User: A tyrosine on a target loop lies at the heart of this site, with two binder helices gathered around it. The target is a GIY-YIG nuclease family protein from a Candidatus Poseidoniales archaeon, and its partner is a 63-residue minibinder.

Target: MAFDDFQKHCKECKKGKPCGKFHIYVMTVDPRLKVGKKSKKVRFRKINPDTHQNGKALYVGKCECSPRCRQSKHRNYNSKKPTKWSCYCGKYESNNLYHPYRDKPTRIHDFLKGEYGYLQPKLFRKLNPFKTSEDANNAEEELAIQLRKDGFAVWAGHHDDKIVERFDLENNITE

Starting design: SEEIERRAAEVLSLIAGLTPEQQEKVKRFIGHVLGTTLPVDEIDYDDDDLDNAFQIIRDVVNE

The two are predicted to dock like this:
């Protein structure tokens, strides 16, 4: 997927010409996130108790740049050394193409690499774009809910905090 | 369509030109990303599948 294929992720973008609005996106996640004792893995099971019938684990996110640029950041993030990530949409004109230590893209970044961290445009293209960050944020949450209803295991960042809190209360787990 | 079929043939040709280790890796990645167990020459690709397949090949070659 070329970095200037903005039209593949948004109904208003054109090839080489981003719409300049906010976007949401969906990527594949390493399903090993479901298994283990680490806090992120425990959290993933809490937020997805019944959602695994379709076999995929998915990540839902929001960005000001193109989803392809954001994917590059996720896949190339390295906490130990600078790595280049690409932004072709012009949204980050003052960009350092090397952002390894300033902006960890997600706490599950290790599960968005290798054979995972690939965009699923059919799940989000027709929903984009959004005029405001708030509209995109709300759509991100609603998409995560819909994907769970469709049987996917989903990670949706801070939106999942409510689900974790409800799970803990229902199972008498205190702070 | 004819363009999808042409692109699918190109994907298969590129895979055939890789080392055995790279071929195995690309085939595994395609299966995971597309959510299929079909052999790569039996997949009914759409445009999004092909875009991901080309990206996977590039990523594996550039490791």
């Amino acid at each position: 997927m070329a970095f200037d294929d903005f039209q593949k992720h948004c109904k208003e973008c054109k090839k080489g010409k981003p719409c300049g609005k906010f976007h949401i996106y969906v990527m594949t996640v390493d399903p090993r996130l479901k298994v283990g004792k680490k806090s992120k893995k425990v959290r993933f099971r809490k937020i997805n108790p019944d959602t695994h019938q379709n076999g995929k684990a998915l990540y839902v996110g929001k960005c000001e740049c193109s989803p392809r640029c954001r994917q590059s950041k996720h896949r190339n993030y390295n906490s130990k050394k600078p790595t280049k990530w690409s932004c072709y949409c012009g949204k980050y004109e003052s960009n350092n193409l090397y952002h390894p230590y300033r902006d960890k893209p997600t706490r599950i970044h290790d599960f968005l690499k290798g054979e995972y961290g690939y965009l699923q445009p059919k799940l989000f293209r027709k929903l984009n774009p959004f005029k405001t960050s708030e509209d995109a944020n709300n759509a991100e949450e609603e998409l995560a809910i819909q994907l769970r209803k469709d049987g996917f295991a989903v990670w949706a960042g801070h939106h999942d905090d409510k689900i974790v809190e409800r799970f803990d209360l229902e199972n008498n787990i205190t702070e | 369509s004819e363009e999808i079929e042409r692109r699918a043939a190109e994907v298969l040709s590129l895979i055939a030109g890789l080392t055995p280790e790279q071929q195995e890796k690309v085939k595994r990645f395609i299966g995971h990303v597309l959510g299929t167990t079909l052999p790569v020459d039996e997949i009914d690709y759409d445009d999004d599948d092909l875009d991901n397949a080309f990206q996977i090949i590039r990523d594996v070659v550039n490791e």

How do they meet?

Model: All the structures and binding outcomes here are computed, and none is a measurement. That tyrosine, target Tyr118, touches binder Val33 on helix 2 and Asn52, Gln55, Ile56 and Asp59 on helix 3. Helix 2 also lies along target Gly114, Glu115 and Tyr116, while acidic binder residues pair with target Lys8, Arg75, Lys122 and Arg125. This is the working design until a trial improves on it.

User: Would a binder with Leu34Arg and Asn52Phe be preferred over the working design?

Model: No, the working design is predicted to bind far better. Binder Leu34, on helix 2, only grazes target Lys56, while binder Asn52 rests on target Tyr118 and hydrogen-bonds to the backbone of target Leu119. The variant has no reliable pose. Phenylalanine cannot make that bond, and arginine may repel the lysine, so either could be responsible.

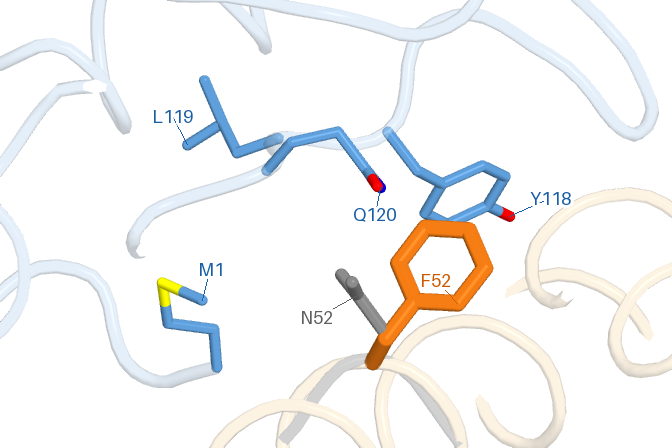
Asn52Phe, overlaid on the earlier pose near target Met1, Tyr118, Leu119 and Gln120, with the old side chain gray, the new one orange and target residues blue. Each close-up shows one of several predicted models, with close polar atoms joined by dashes; a bond that most other predictions lack is treated as absent in the text.

User: Does Leu34Gly with Ile56Thr improve binding?

Model: No, it makes predicted binding much worse, and the binder's placement becomes uncertain. Binder Ile56 offers target Tyr118 a nonpolar surface that the smaller, polar threonine may not match. Glycine could also loosen helix 2.

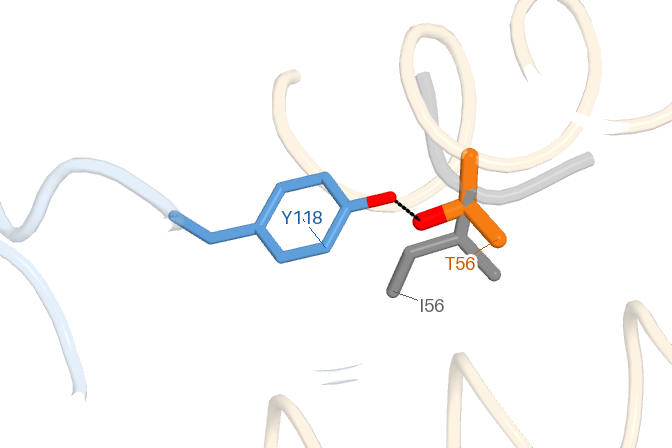
Ile56Thr beside target Tyr118.

User: Do Phe29Leu and Leu34Tyr make this a weaker binder?

Model: Yes, far weaker in the prediction. Binder Phe29, on helix 2, lies against target Gly114 and Glu115, whereas the variant finds no dependable position. A flat ring may suit the exposed backbone at a glycine better than branched leucine does, though the second substitution clouds that inference.

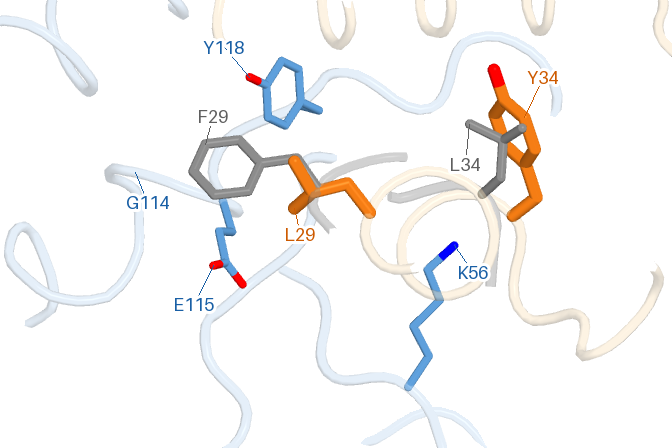
Phe29Leu and Leu34Tyr with target Lys56, Gly114, Glu115 and Tyr118.

User: Is the variant with Phe29Gln and Leu34Gln going to bind worse?

Model: Yes, it is expected to bind much worse. Two hydrophobic side chains on helix 2 turn polar, and no convincing complex emerges. Losing the ring over target Gly114 and Glu115 is one plausible cause.

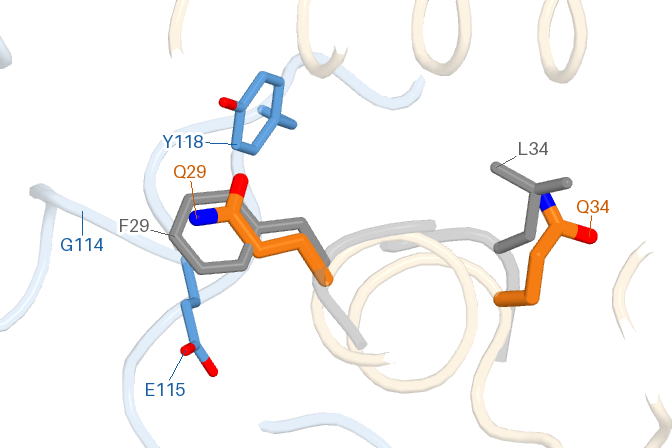
Phe29Gln and Leu34Gln with target Gly114, Glu115 and Tyr118.

User: What happens to binding with Asp46Glu and Ile56Pro?

Model: Predicted binding falls sharply, with no trustworthy pose. Binder Asp46, in a loop, forms a salt bridge with target Lys122, and glutamate keeps that charge. Proline is the likelier culprit, since it can disrupt helix 3 just where it meets target Tyr118.

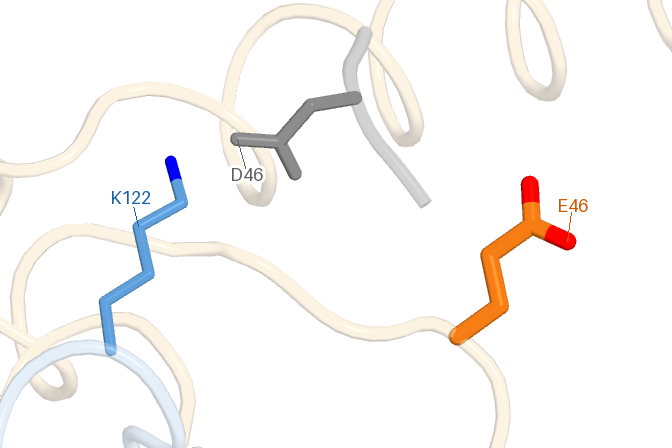
Asp46Glu, overlaid on the earlier pose beside target Lys122.

User: Is Phe29His alone likely to strengthen binding?

Model: No, it is predicted to weaken it greatly. Histidine still touches target Gly114 and Glu115, and even adds a hydrogen bond to Glu115. That bond apparently cannot compensate for a smaller, more polar ring, which costs more to bury away from water.

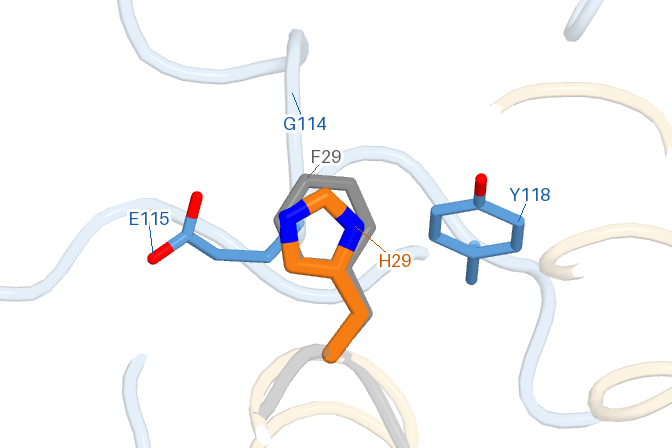
Phe29His with target Gly114, Glu115 and Tyr118.

User: Would His32Asn with Tyr45Trp be preferred over the working design?

Model: Yes, it is predicted to bind better, and both substitutions carry forward. On helix 2, binder His32 leans on and hydrogen-bonds to target Glu115 and Tyr116; the smaller Asn32 keeps just the bond to Glu115. Binder loop position 45 has no lasting target contact before or after. Elsewhere, binder Asn52 slips off target Tyr118, and binder Arg58 nears the similarly charged target Arg68. These contacts don't explain the gain, and neither substitution can take sole credit.

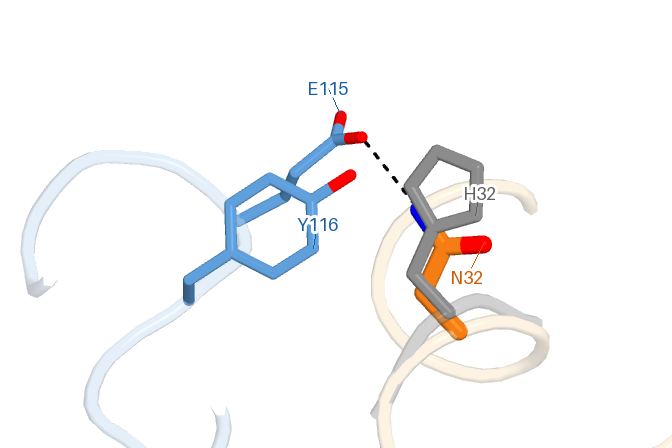
His32Asn beside target Glu115 and Tyr116.

User: Does Val33Phe with Ile56Leu improve binding?

Model: No, computed binding is far worse. Both positions still touch target Tyr118, and binder residue 33 keeps its backbone hydrogen bond to target Lys56. Binder Asn52 regains contact with the tyrosine, but binder Asp59 loses its hydrogen bond to it. Reshaping the nonpolar surface around the ring may spoil that bond's geometry.

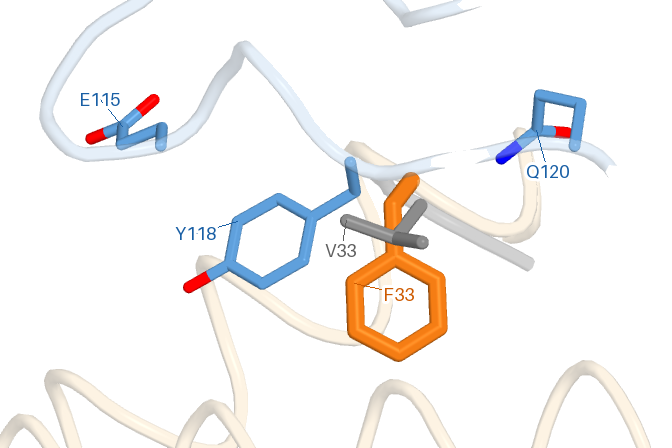
Val33Phe with target Glu115, Tyr118 and Gln120.

User: Do Gln55Lys and Asp59Asn make the binder weaker?

Model: Yes, much weaker as modelled. In the working design, Gln55 touches target Tyr118 and hydrogen-bonds to target Gln71, while Asp59 pairs with target Arg75 and bonds to the tyrosine. The variant cannot be placed with confidence. Both substitutions shift helix 3 toward positive charge, probably a poor match for the arginine opposite.

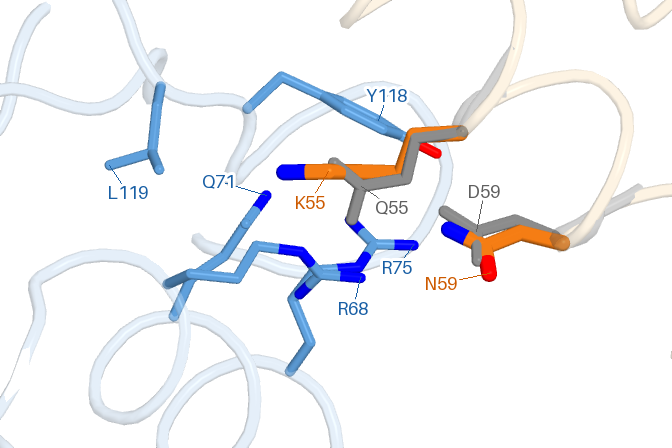
Gln55Lys and Asp59Asn, overlaid on the earlier pose near target Arg68, Gln71, Arg75, Tyr118 and Leu119.

User: Is the Phe29Trp variant going to bind worse?

Model: No, it is predicted to bind better, and Trp29 joins the working design. It keeps the contacts with target Gly114 and Glu115 and also reaches target Tyr118. The broader ring seems to cover more of this loop, outweighing the loss of binder Val33's backbone bond to target Lys56.

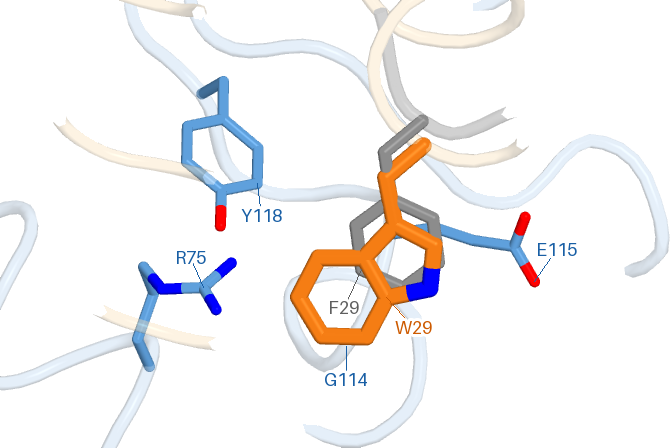
Phe29Trp with target Arg75, Gly114, Glu115 and Tyr118.

User: What happens to binding if Ile56Trp goes in?

Model: Modelled binding decreases steeply. Where isoleucine touches only target Tyr118, tryptophan also reaches target Gly114 and Glu115. Binder Val33 recovers its backbone bond and binder Asp51 meets target Met1, but binder Trp29 loses its contact with Gly114. The two tryptophans may be competing for the same patch.

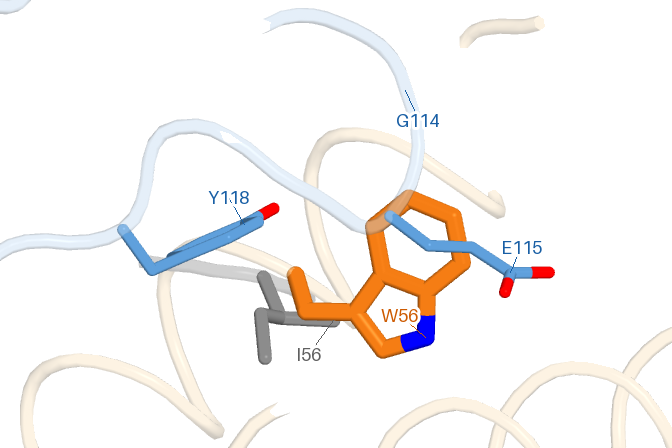
Ile56Trp with target Gly114, Glu115 and Tyr118.

User: Is Asn52Ala with Asp59Asn likely to strengthen binding?

Model: No, the prediction is far weaker binding and an unsettled pose. Alanine cannot replace binder Asn52's hydrogen bond to the backbone of target Leu119, and Asn59 lacks the charge for a salt bridge with target Arg75. Either loss could unseat helix 3.

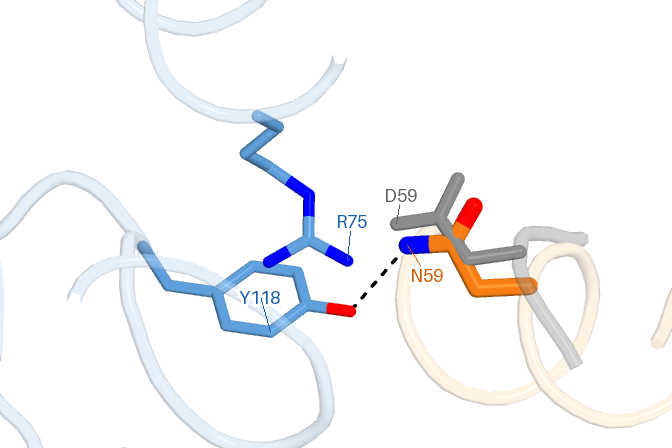
Asp59Asn beside target Arg75 and Tyr118.

User: Would Asp46Glu alone be preferred over the working design?

Model: No, neither is predicted to bind better, so Asp46 stays. Both acids form the salt bridge with target Lys122, suggesting that length matters little here. This also points toward proline as the problem in the earlier pairing.

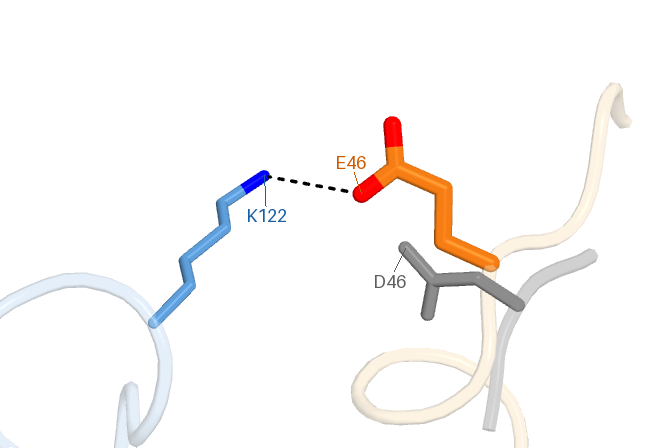
Asp46Glu beside target Lys122.

User: Does Glu24Ala improve binding?

Model: No, it is computed to be roughly neutral, and Glu24 remains. Neither side chain at this helix 2 position makes a consistent target contact, which fits the outcome.

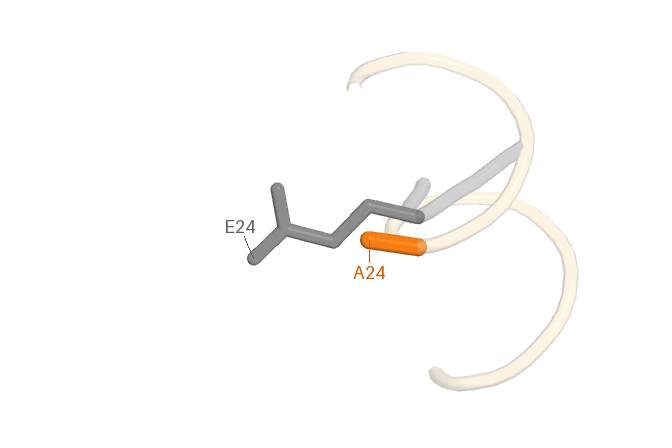
Glu24Ala, with no target residue near enough to draw.

User: Do Arg7Ser and Leu34Tyr make this a weaker binder?

Model: Yes, predicted binding is far weaker. Binder Arg7, on helix 1, sits near the like charge of target Lys8, and binder Leu34 brushes target Lys56; neither replacement holds a target contact. Binder Arg6 now approaches Lys8, while binder Trp29 and Val33 gain hydrogen bonds to target Glu115 and Lys56, respectively. The contacts leave so large a loss unexplained.

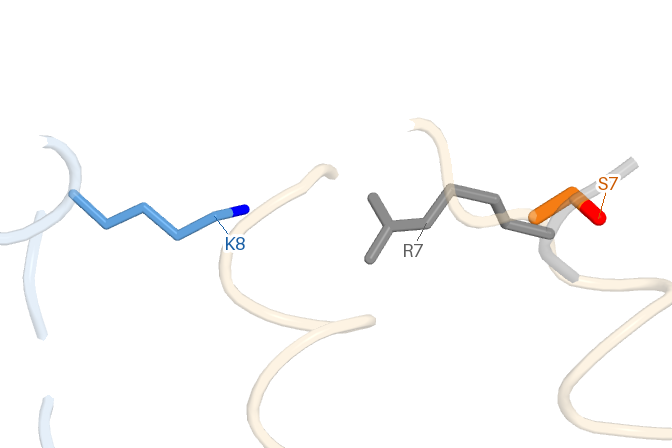
Arg7Ser beside target Lys8.

User: Is the Trp29Tyr variant going to bind worse?

Model: Yes, it is expected to bind worse. Tyrosine still covers target Gly114 and Glu115 but falls short of target Tyr118, supporting the idea that tryptophan's advantage is its reach.

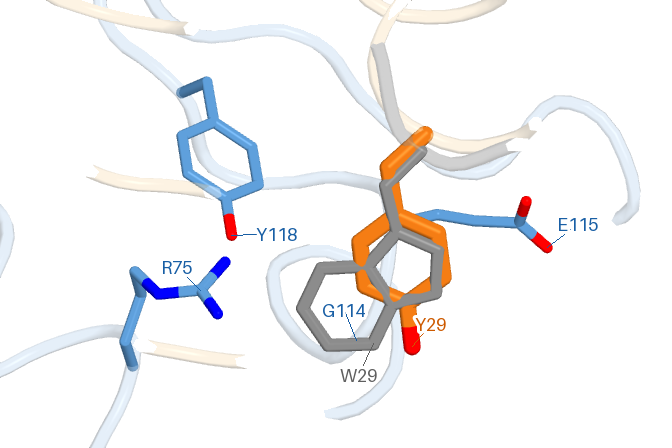
Trp29Tyr with target Arg75, Gly114, Glu115 and Tyr118.

User: What happens to binding with Trp29Lys and Asp51Tyr?

Model: Computed binding drops a long way, leaving no credible pose. Lysine removes the ring spanning target Gly114, Glu115 and Tyr118. On helix 3, tyrosine removes the charge that pairs binder Asp51 with target Lys8. This trial cannot separate those costs.

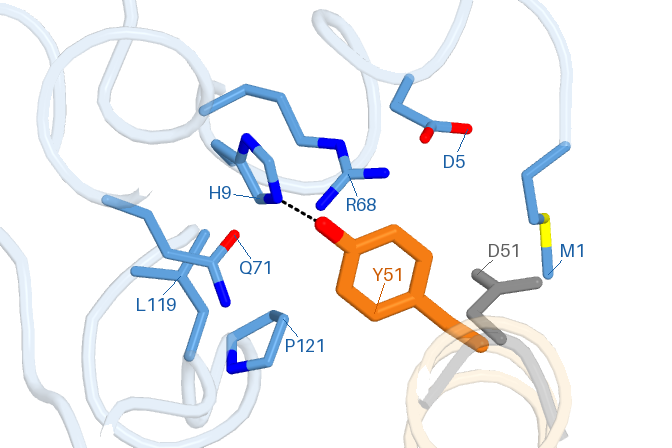
Asp51Tyr among target Met1, Asp5, His9, Arg68, Gln71, Leu119 and Pro121.

User: Is Ala8Leu with Asp44Pro likely to strengthen binding?

Model: Yes, stronger binding is predicted, and both enter the working design. Neither binder position, 8 on helix 1 or 44 in a loop, steadily touches the target before or after. Elsewhere, binder Val33 regains its backbone bond to target Lys56, and binder Asp51 settles against target Met1. Leucine might improve internal packing and proline might stiffen the loop, but the contacts establish neither.

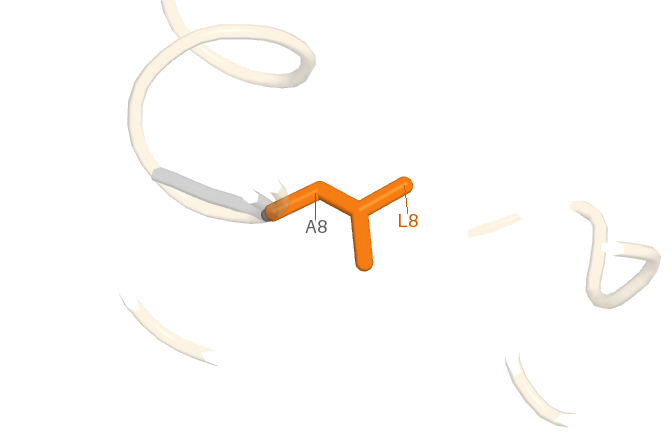
Ala8Leu, with no target residue close enough to show.

User: Would Arg28Lys be preferred over the working design?

Model: No, they are predicted to bind about equally, so Arg28 stays. Either side chain reaches from helix 2 to form a salt bridge with target Glu115, so the two positive groups seem interchangeable. Binder Arg58 also nears target Arg68, without an evident net cost.

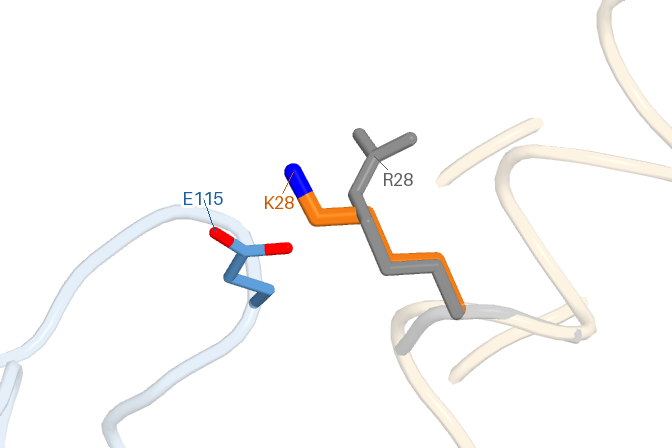
Arg28Lys beside target Glu115.

User: Which design is best overall?

Model: The one carrying Ala8Leu, Phe29Trp, His32Asn, Asp44Pro and Tyr45Trp. It is predicted to bind far better than the start, with a confidently modelled interface.

Final design: SEEIERRLAEVLSLIAGLTPEQQEKVKRWIGNVLGTTLPVDEIPWDDDDLDNAFQIIRDVVNE

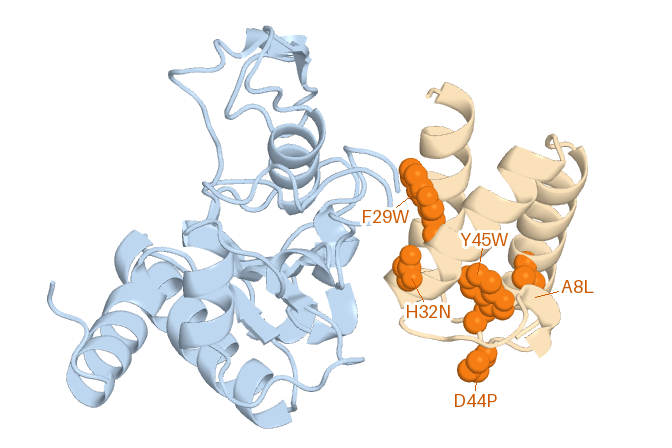
The final complex, with the target pale blue, the binder pale orange and side chains that differ from the start as orange spheres.

User: What does this target want from a binder?

Model: The predictions favor a close fit around target Tyr118 and its loop. At binder position 29 that means a broad, mostly nonpolar ring: tryptophan beats phenylalanine and tyrosine, and histidine fares poorly. Compact, branched Val33 and Ile56 complete the packing alongside Gln55. Tryptophan at 56 is strongly disfavored, as is every paired substitution tried there.

They also favor keeping the polar contacts around that core: binder Asp59 with target Arg75 and Tyr118, binder Asn52 with the backbone of target Leu119, and binder Asp51 with target Lys8, although each is tested only in pairs. Either acid serves at binder position 46, and arginine or lysine at 28. In the final model, binder Asp48 and Asp49 pair with target Arg125 and Lys122, respectively, but neither is tested.

Binder Asn32, which bonds to target Glu115 and Tyr116 in that model, is favored together with Trp45, and Leu8 together with Pro44, so positions outside the interface deserve attention too. Binder Leu34 looks worth keeping despite its slight contact, since every pair replacing it fares far worse. On helix 3, the predictions argue against proline, extra bulk beside binder Trp29, and removing acids that face the target's positive charges.